# A minibinder on the sheet edge of a thioesterase domain

The starting design was a 92-residue minibinder that lay along an exposed β-strand of its target, a thioesterase domain-containing protein from Aquibium oceanicum.

Target sequence: MHGGMICTLADIGLGKAVRLLRNRDRPPDAAVTISATIQLDVSFCGRIGVGDFVCTQAIIKSMSRSLTFAQGELRVGDRTVATMQGVFKVIR

Starting design: GKILFVSALSEEELKKARELLDKYEETGDEDYLIEAAKEVAKLIKEKYGSPVNGLLTTLESPEGTKVTFAIFEALDEKGNVINREFLFFESN

Co-folded model of the target and the binder:
């Protein structure tokens, strides 16, 4: 599987999760926050093939009014295949 | 928690996955979450007759709230994405 495709999936997955979390307790009349990816580092340490199911468990290391810092790893089964960290900024 | 499928799969097709997600919510055992995602990937593979790559992302906030986002991509023989399905889950 192409490494760029994995990075794209990780970015979408983390970005959507960050958006869901930041908007979880939004009042009905408040504007929805939107975040953009500022940085995403993915370091591959294992092979990922077509048909593999990748699990990412990430934690937020810091969350401010405008920035979210997350890190975690990508796994296929019990095998770690990548480490990652990302920075997401509220843009709206 | 809240469970939202954005999928062409029917409610009957998703019955087993929903049962597994209910068990995850009841027990907190992440194996049920992973098994639910694998069940969805299997159903998508059967529906499109093609390999499926999946990414399950769990993100934990500093307060301990977990959100889960999953992407399932059906691929053609060249590795191009021919369909994409989503699962959203927020645990309390």
């Amino acid at each position: 599987m192409h490494g760029g495709m994995i990075c794209t999936l990780a970015d979408i997955g983390l970005g959507k999760a960050v958006r869901l979390l930041r908007n979880r307790d939004r009042p009905p009349d408040a504007a929805v926050t939107i975040s953009a990816t500022i940085q995403l580092d993915v370091s591959f340490c294992g092979r990922i093939g077509v048909g593999d199911f990748v699990c990412t468990q990430a934690i937020i290391k810091s969350m401010s009014r405008s920035l979210t810092f997350a890190q975690g790893e990508l796994r296929v089964g019990d095998r770690t295949v990548a480490t990652m960290q990302g920075v997401f900024k509220v843009i709206r | 928690g809240k469970i939202l499928f954005v999928s062409a799969l029917s409610e009957e097709e998703l019955k087993k996955a929903r049962e597994l997600l209910d068990k995850y919510e009841e027990t907190g055992d992440e194996d049920y979450l992973i098994e639910a995602a694998k069940e969805v990937a299997k159903l998508i593979k059967e529906k499109y007759g093609s390999p499926v790559n999946g990414l399950l992302t769990t993100l934990e906030s500093p307060e301990g709230t977990k959100v889960t986002f999953a992407i399932f991509e059906a691929l053609d023989e060249k590795g191009n994405v021919i369909n994409r399905e989503f699962l959203f889950f927020e645990s309390n």

The binder's strand 2 paired with the target's sheet, with G54, L56, T58 and E60 making backbone hydrogen bonds along target D52 to I60. Between them, binder L55, T57 and L59 pointed into the seam between that strand and a target helix. Strands 3 and 4 of the binder covered this helix, while its helix 2 lay across the sheet's other face, near target F53 and C55.

All structures and outcomes here came from computational prediction, not from experiment. Each trial placed mutations in the parent sequence, the best binder design up to that point.

## The paired strands

Trial 1 made L55→Y, replacing a leucine that touched target L9 and V54. The mutation was predicted to be neutral, and the parent sequence stayed. The tyrosine also reached target A10 and L74 and hydrogen-bonded to T56, so the seam apparently had room for a ring without rewarding it.

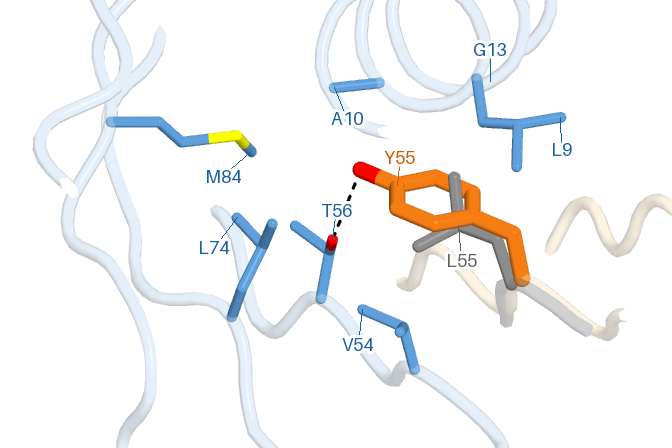
L55→Y near target L9, V54, T56 and L74, with the old side chain gray, the new one orange and target residues blue. In every panel, a dashed line is a polar contact in that particular model; the text counts only contacts that most of the models share.

Trial 2 combined T57→N/V67→Y. The threonine had rested against target G13, L14 and T56, and the valine against target A17 and L21. This design was expected to be a much weaker binder. It could not be placed reliably on the target. A buried amide or a bulky ring may have fitted poorly against the helix.

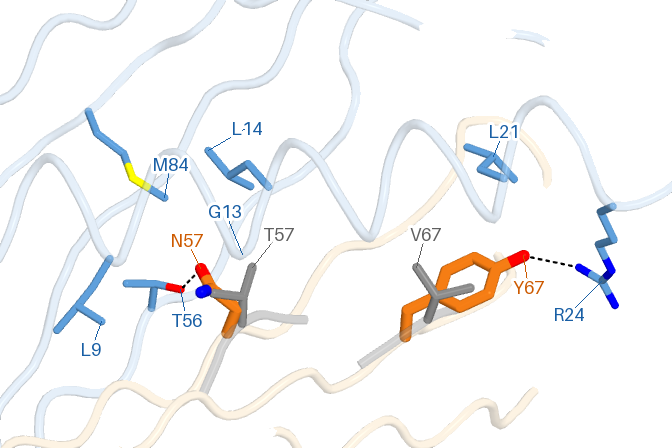
T57→N/V67→Y with target G13, L14, L21 and T56.

In trial 3, G54→A changed a glycine whose backbone bonded to target D52 and V54. It was predicted to be highly beneficial and entered the parent sequence. Alanine kept the bond to target V54 and met target F53, which binder K38 now touched and binder F72 no longer did. The methyl group probably filled a small gap beside the ring, and alanine also restrains a strand more than glycine does.

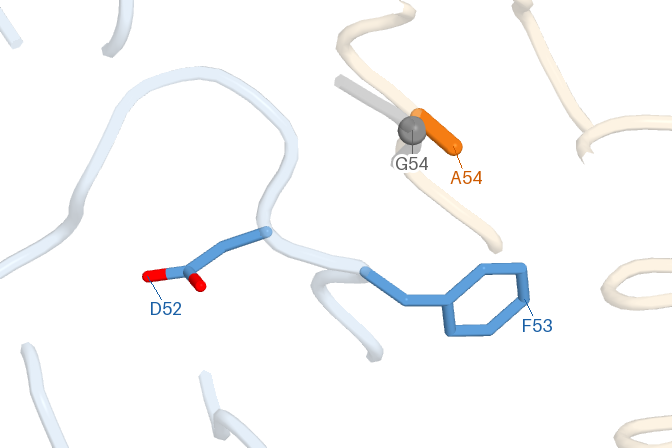
G54→A beside target D52 and F53.

Trial 4, L55→S/L56→Y, replaced leucines that touched target L9 and V54, and target F53 and C55, respectively. The pair was predicted to be strongly deleterious. Tyrosine preserved the contacts at position 56, but serine only grazed the target. Lost nonpolar packing was a plausible cause, though the tyrosine could have contributed.

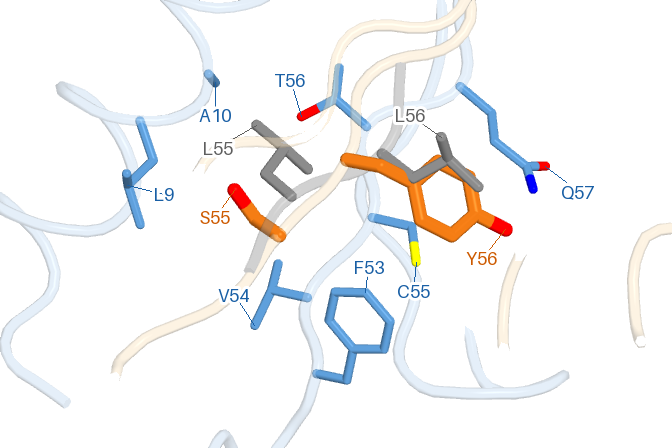
L55→S/L56→Y among target L9, F53, V54 and C55.

## Strand 4 and the start of strand 2

Trial 5 tested L87→A at a strand 4 position with no lasting hold on the target. The result was expected to be a weaker binder. Alanine made no stable contact either, so the interface did not explain the loss; the leucine may have supported the binder's own fold.

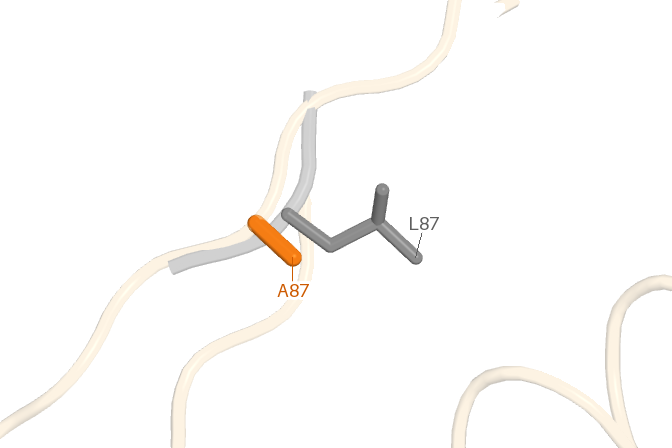
L87→A, with no target residue near enough to draw.

Trial 6 made E30→H/N53→Y/A54→F. The glutamate had hydrogen-bonded to target Q57, the asparagine had touched target M1 and bonded to the G51 backbone, and the alanine had met target F53. A much weaker binder was expected, and no dependable bound arrangement emerged. Adjacent aromatic rings may have crowded the strand pairing.

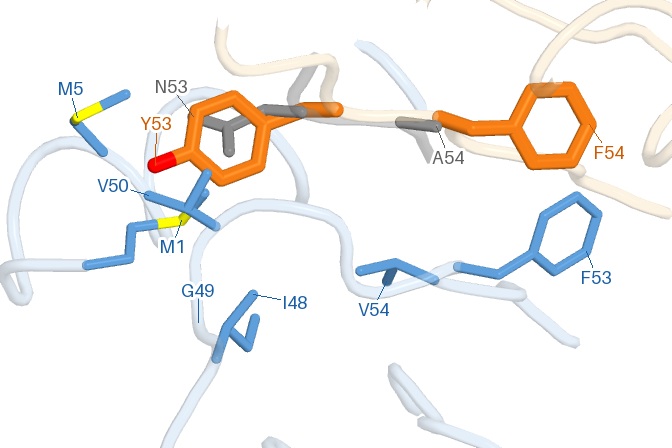
N53→Y/A54→F near target M1, V50 and F53.

Trial 7 changed only the alanine beside target F53, with A54→M. This was predicted to be strongly deleterious. Methionine still touched that ring, but the backbone bond to target V54 disappeared, as did hydrogen bonds to target G51 and Q57. A long side chain here probably pushed the strands apart.

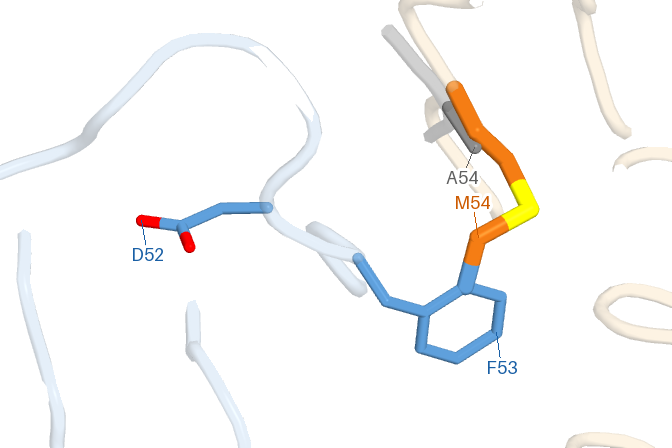
A54→M next to target D52 and F53.

In trial 8, L55→Q replaced the leucine lying against target L9 and V54. The variant was expected to bind far more weakly. Glutamine kept those contacts and added hydrogen bonds to target T56 and the L9 backbone. These likely failed to repay the cost of stripping water from an amide in a greasy seam. Tyrosine had also bonded to target T56, but brought a broad nonpolar surface with it.

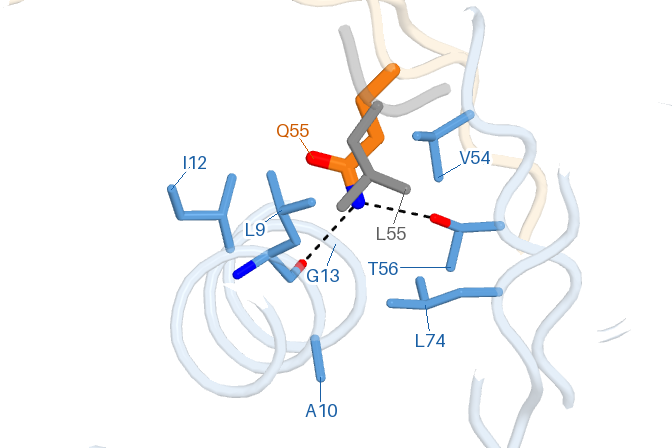
L55→Q amid target L9, V54 and T56.

## Strand 2 and its flanks

Trial 9 introduced E30→D/A54→S/T57→L. The glutamate had bonded to target Q57, the alanine had touched target F53, and the threonine had met target G13 and T56. Together they were predicted to be neutral and were not kept. Those contacts survived, and leucine added target L14. Serine's small size probably suited position 54, although opposing effects could have cancelled.

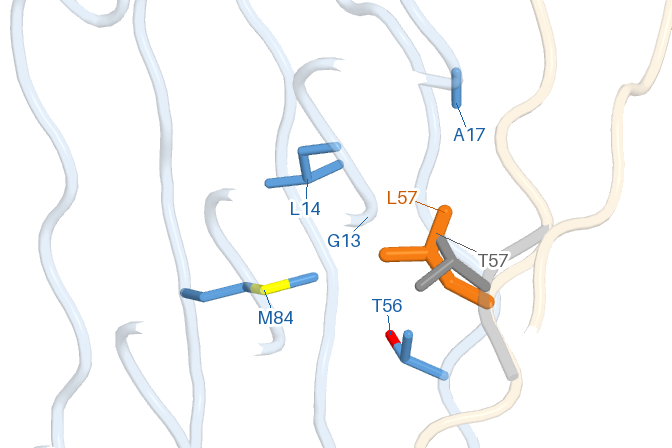
T57→L with target G13, L14 and T56.

Trial 10 was L56→Y/L75→M/N92→K. Binder L56 had covered target F53 and C55, while binder L75 only brushed target M5 and V50, and the asparagine brushed target R24. The set was predicted to be highly deleterious. Tyrosine retained its predecessor's contacts, methionine settled on target M5, and lysine found no steady partner. Hydrogen bonds to target Q57 and R24 were lost elsewhere. L56→Y, shared with trial 4, was a suspect but was never tested alone.

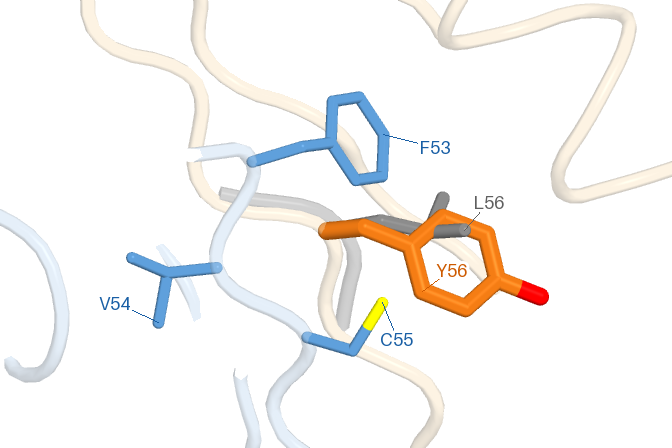
L56→Y beside target F53, V54 and C55.

Trial 11 made A54→G/T57→L/T58→R, at positions that respectively touched target F53, touched target G13 and T56, and paired with the backbone of target T56 and A58. The design was expected to be a far weaker binder. Glycine gave up the contact with target F53, leucine added target L14, and arginine sat near target R75. Both the missing methyl group and repulsion between positive charges were plausible causes.

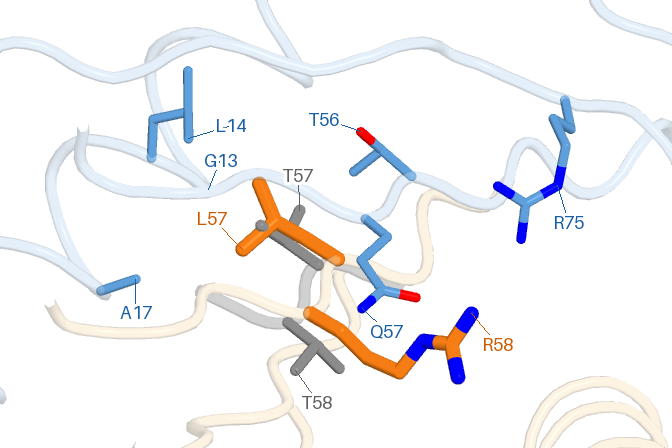
T57→L/T58→R near target L14, T56, Q57 and R75.

In trial 12, E60→F altered a residue whose backbone paired with target A58 and I60. The prediction was strongly deleterious. The pairing persisted and the ring gained contact with target I59, so the contacts left this result unexplained.

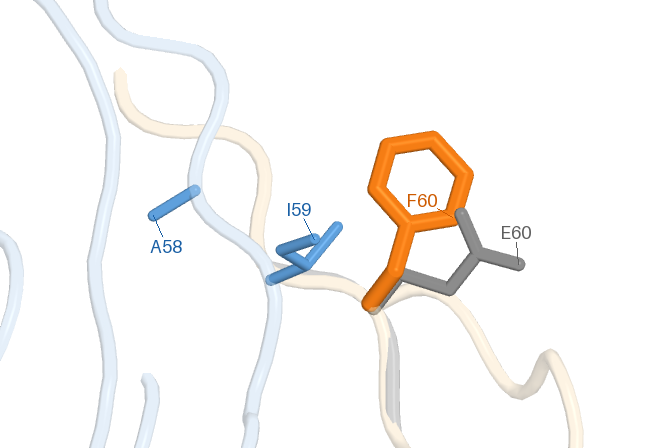
E60→F alongside target A58 and I59.

Trial 13 paired L55→E/T65→D. The leucine had touched target L9 and V54, and the threonine target L21 and R24. Much weaker binding was expected. Glutamate hydrogen-bonded to target T56, and aspartate formed a salt bridge with target R24 while binder E90 lost its own. Burying a charge at position 55 was probably costly, in line with the glutamine result.

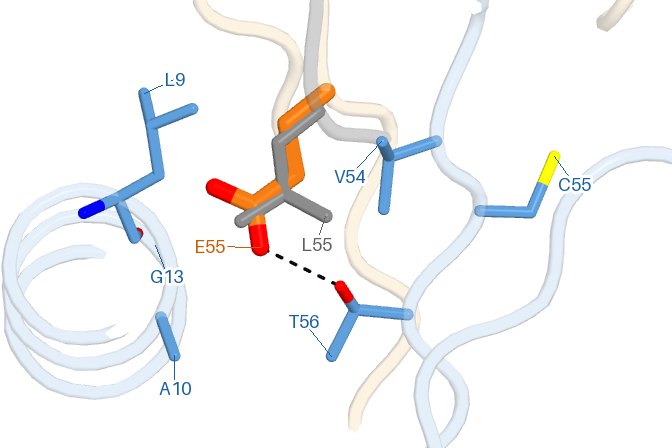
L55→E among target L9, V54 and T56.

## Strand 3, helix 2 and the loops

Trial 14 made G49→N/F69→V/I71→V. The loop glycine had no regular target partner, the phenylalanine lay on target I12, G13 and K16, and the isoleucine on target L9 and I12. This design was expected to be a stronger binder and became the parent sequence. Binder V69 touched target G13, K16 and A17, binder V71 kept the isoleucine's partners, and the asparagine stayed unengaged. Smaller side chains that favor strands may have seated the sheet better on the target helix, though binder A54 lost its backbone bond to target V54. No single mutation could be credited.

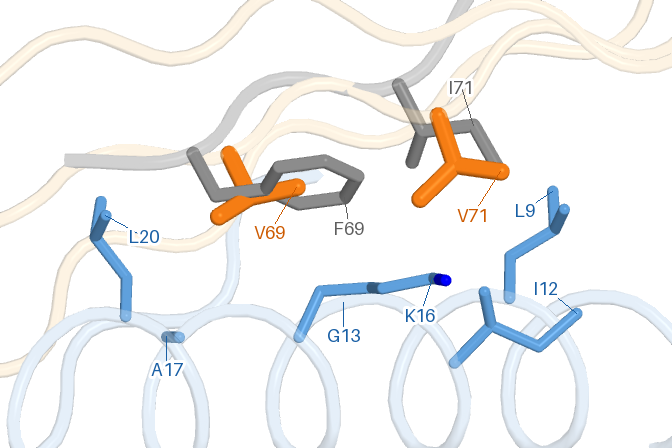
F69→V/I71→V against target L9, I12, G13, K16 and A17.

Trial 15 tried A41→Q/P62→L, changing a helix 2 alanine without steady target contact and a loop proline resting on target I60. The pair was predicted to be beneficial, and both joined the parent sequence. Glutamine touched target F53 and hydrogen-bonded to the backbone of target G51 and D52, while leucine stayed on target I60. Binder N53 and A54 also regained bonds to target G51 and D52. Securing that target loop may have helped, although the leucine's share was unknown.

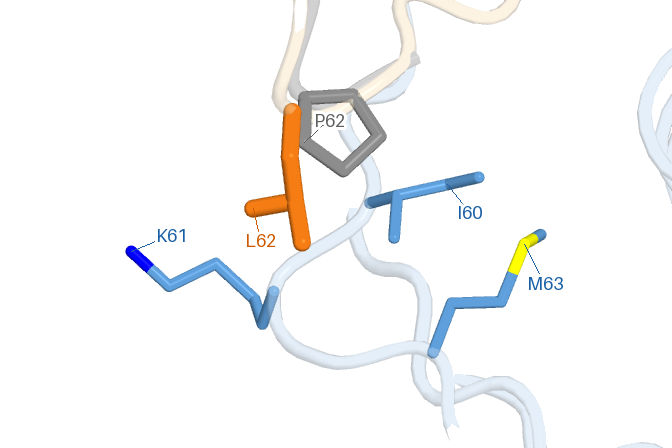
P62→L near target I60, K61 and M63.

## The seam beside the target helix

Trial 16 combined L55→Y/T58→R/L62→P. Binder L55 now touched target L9, A10, V54 and C55, the threonine paired with target T56 and A58, and binder L62 met target I60. The combination was predicted to be deleterious. Tyrosine again reached target L74 and bonded to T56, and the other new residues kept their positions' contacts. However, binder L56, T57 and L59 each lost some packing, suggesting a less snug strand.

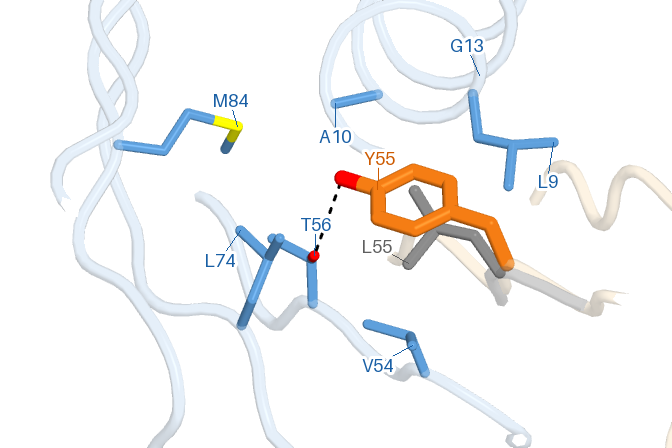
L55→Y with target L9, A10, T56 and L74.

Trial 17 made L59→H/S91→N. The leucine had nestled among target L14, A17, V18, L21 and A58 to I60, and the serine's backbone had bonded to target R24. A much weaker binder was expected. Histidine retained only target L14, A17 and A58, and the asparagine made no lasting contact. A polar ring probably suited this hydrophobic pocket poorly, though the lost bond may also have mattered.

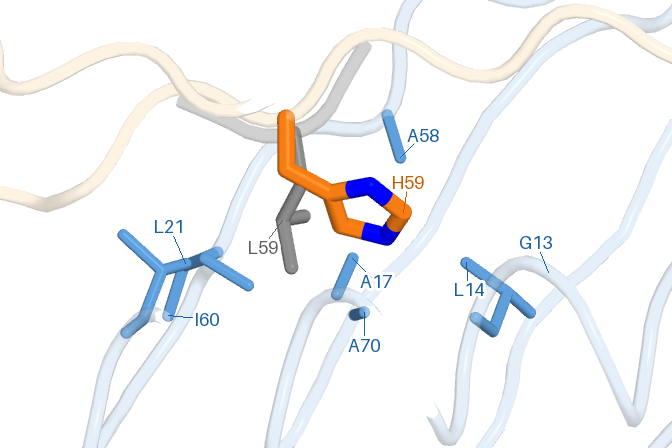
L59→H amid target L14, A17, L21, A58 and I60.

Trial 18, L59→Y/E60→Y/F88→V, changed the same leucine, the glutamate paired with target A58 and I60, and a phenylalanine covering target K16 and L20. These were predicted to be strongly deleterious. Binder Y59 bonded to the backbone of target L14 but missed target V18 and L21, binder Y60 touched target Q57, and the valine scarcely reached the target. Poorer packing on the helix was a likely factor, but an aromatic at position 60 had already fared badly alone.

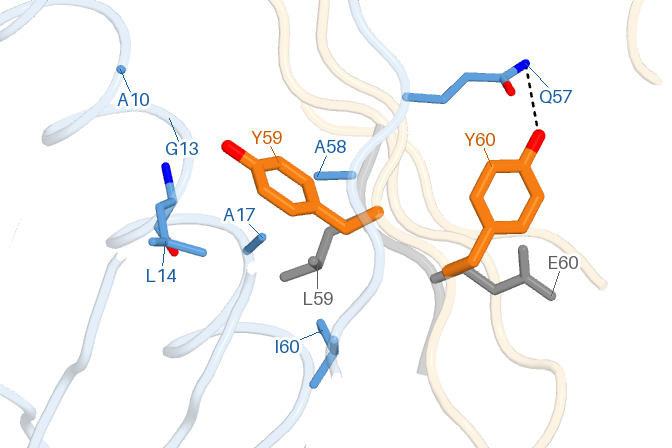
L59→Y/E60→Y near target L14, A17, Q57 and I60.

## What the target wants from a binder

The best design came from trial 15 and carried A41→Q/G49→N/G54→A/P62→L/F69→V/I71→V. Its interface was modelled with confidence, and it was expected to be a much stronger binder than the starting design.

Final design: GKILFVSALSEEELKKARELLDKYEETGDEDYLIEAAKEVQKLIKEKYNSPVNALLTTLESLEGTKVTVAVFEALDEKGNVINREFLFFESN

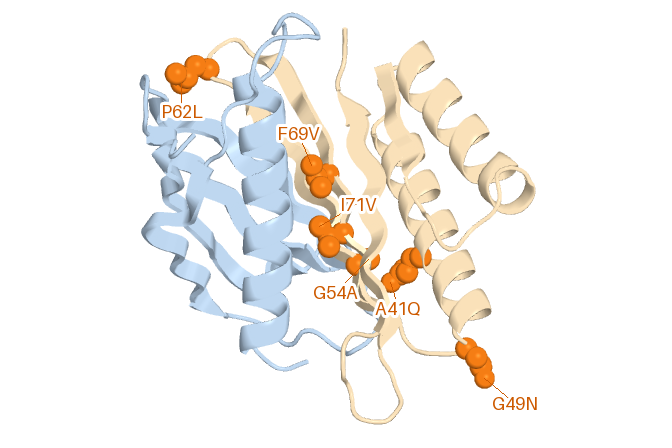
The final complex, with the target pale blue, the binder pale orange and side chains that differ from the start as orange spheres.

The predictions favored a binder that extended the target's sheet through backbone bonds at positions 54, 56, 58 and 60. Position 54 called for a small side chain against target F53, and alanine there was the only gain traced to a single mutation. The seam favored nonpolar bulk at binder positions 55 and 59: leucine served at both, with tyrosine tolerated at 55 as a lone change. Threonine served at position 57, where leucine also appeared in a neutral combination. Around this core, the predictions favored binder V69 and V71 on the target helix, Q41 at the target loop and L62 on target I60, each supported only as part of a group.

The predictions disfavored glycine or a large residue at binder position 54, strongly polar residues at 55, an aromatic at 60, and trimming L87 to alanine. Combined mutations also cast doubt on tyrosine at 56, arginine at 58 and polar rings at 59. Extra contacts or hydrogen bonds alone did not ensure stronger predicted binding; side chains apparently also had to match the size and polarity of their sites.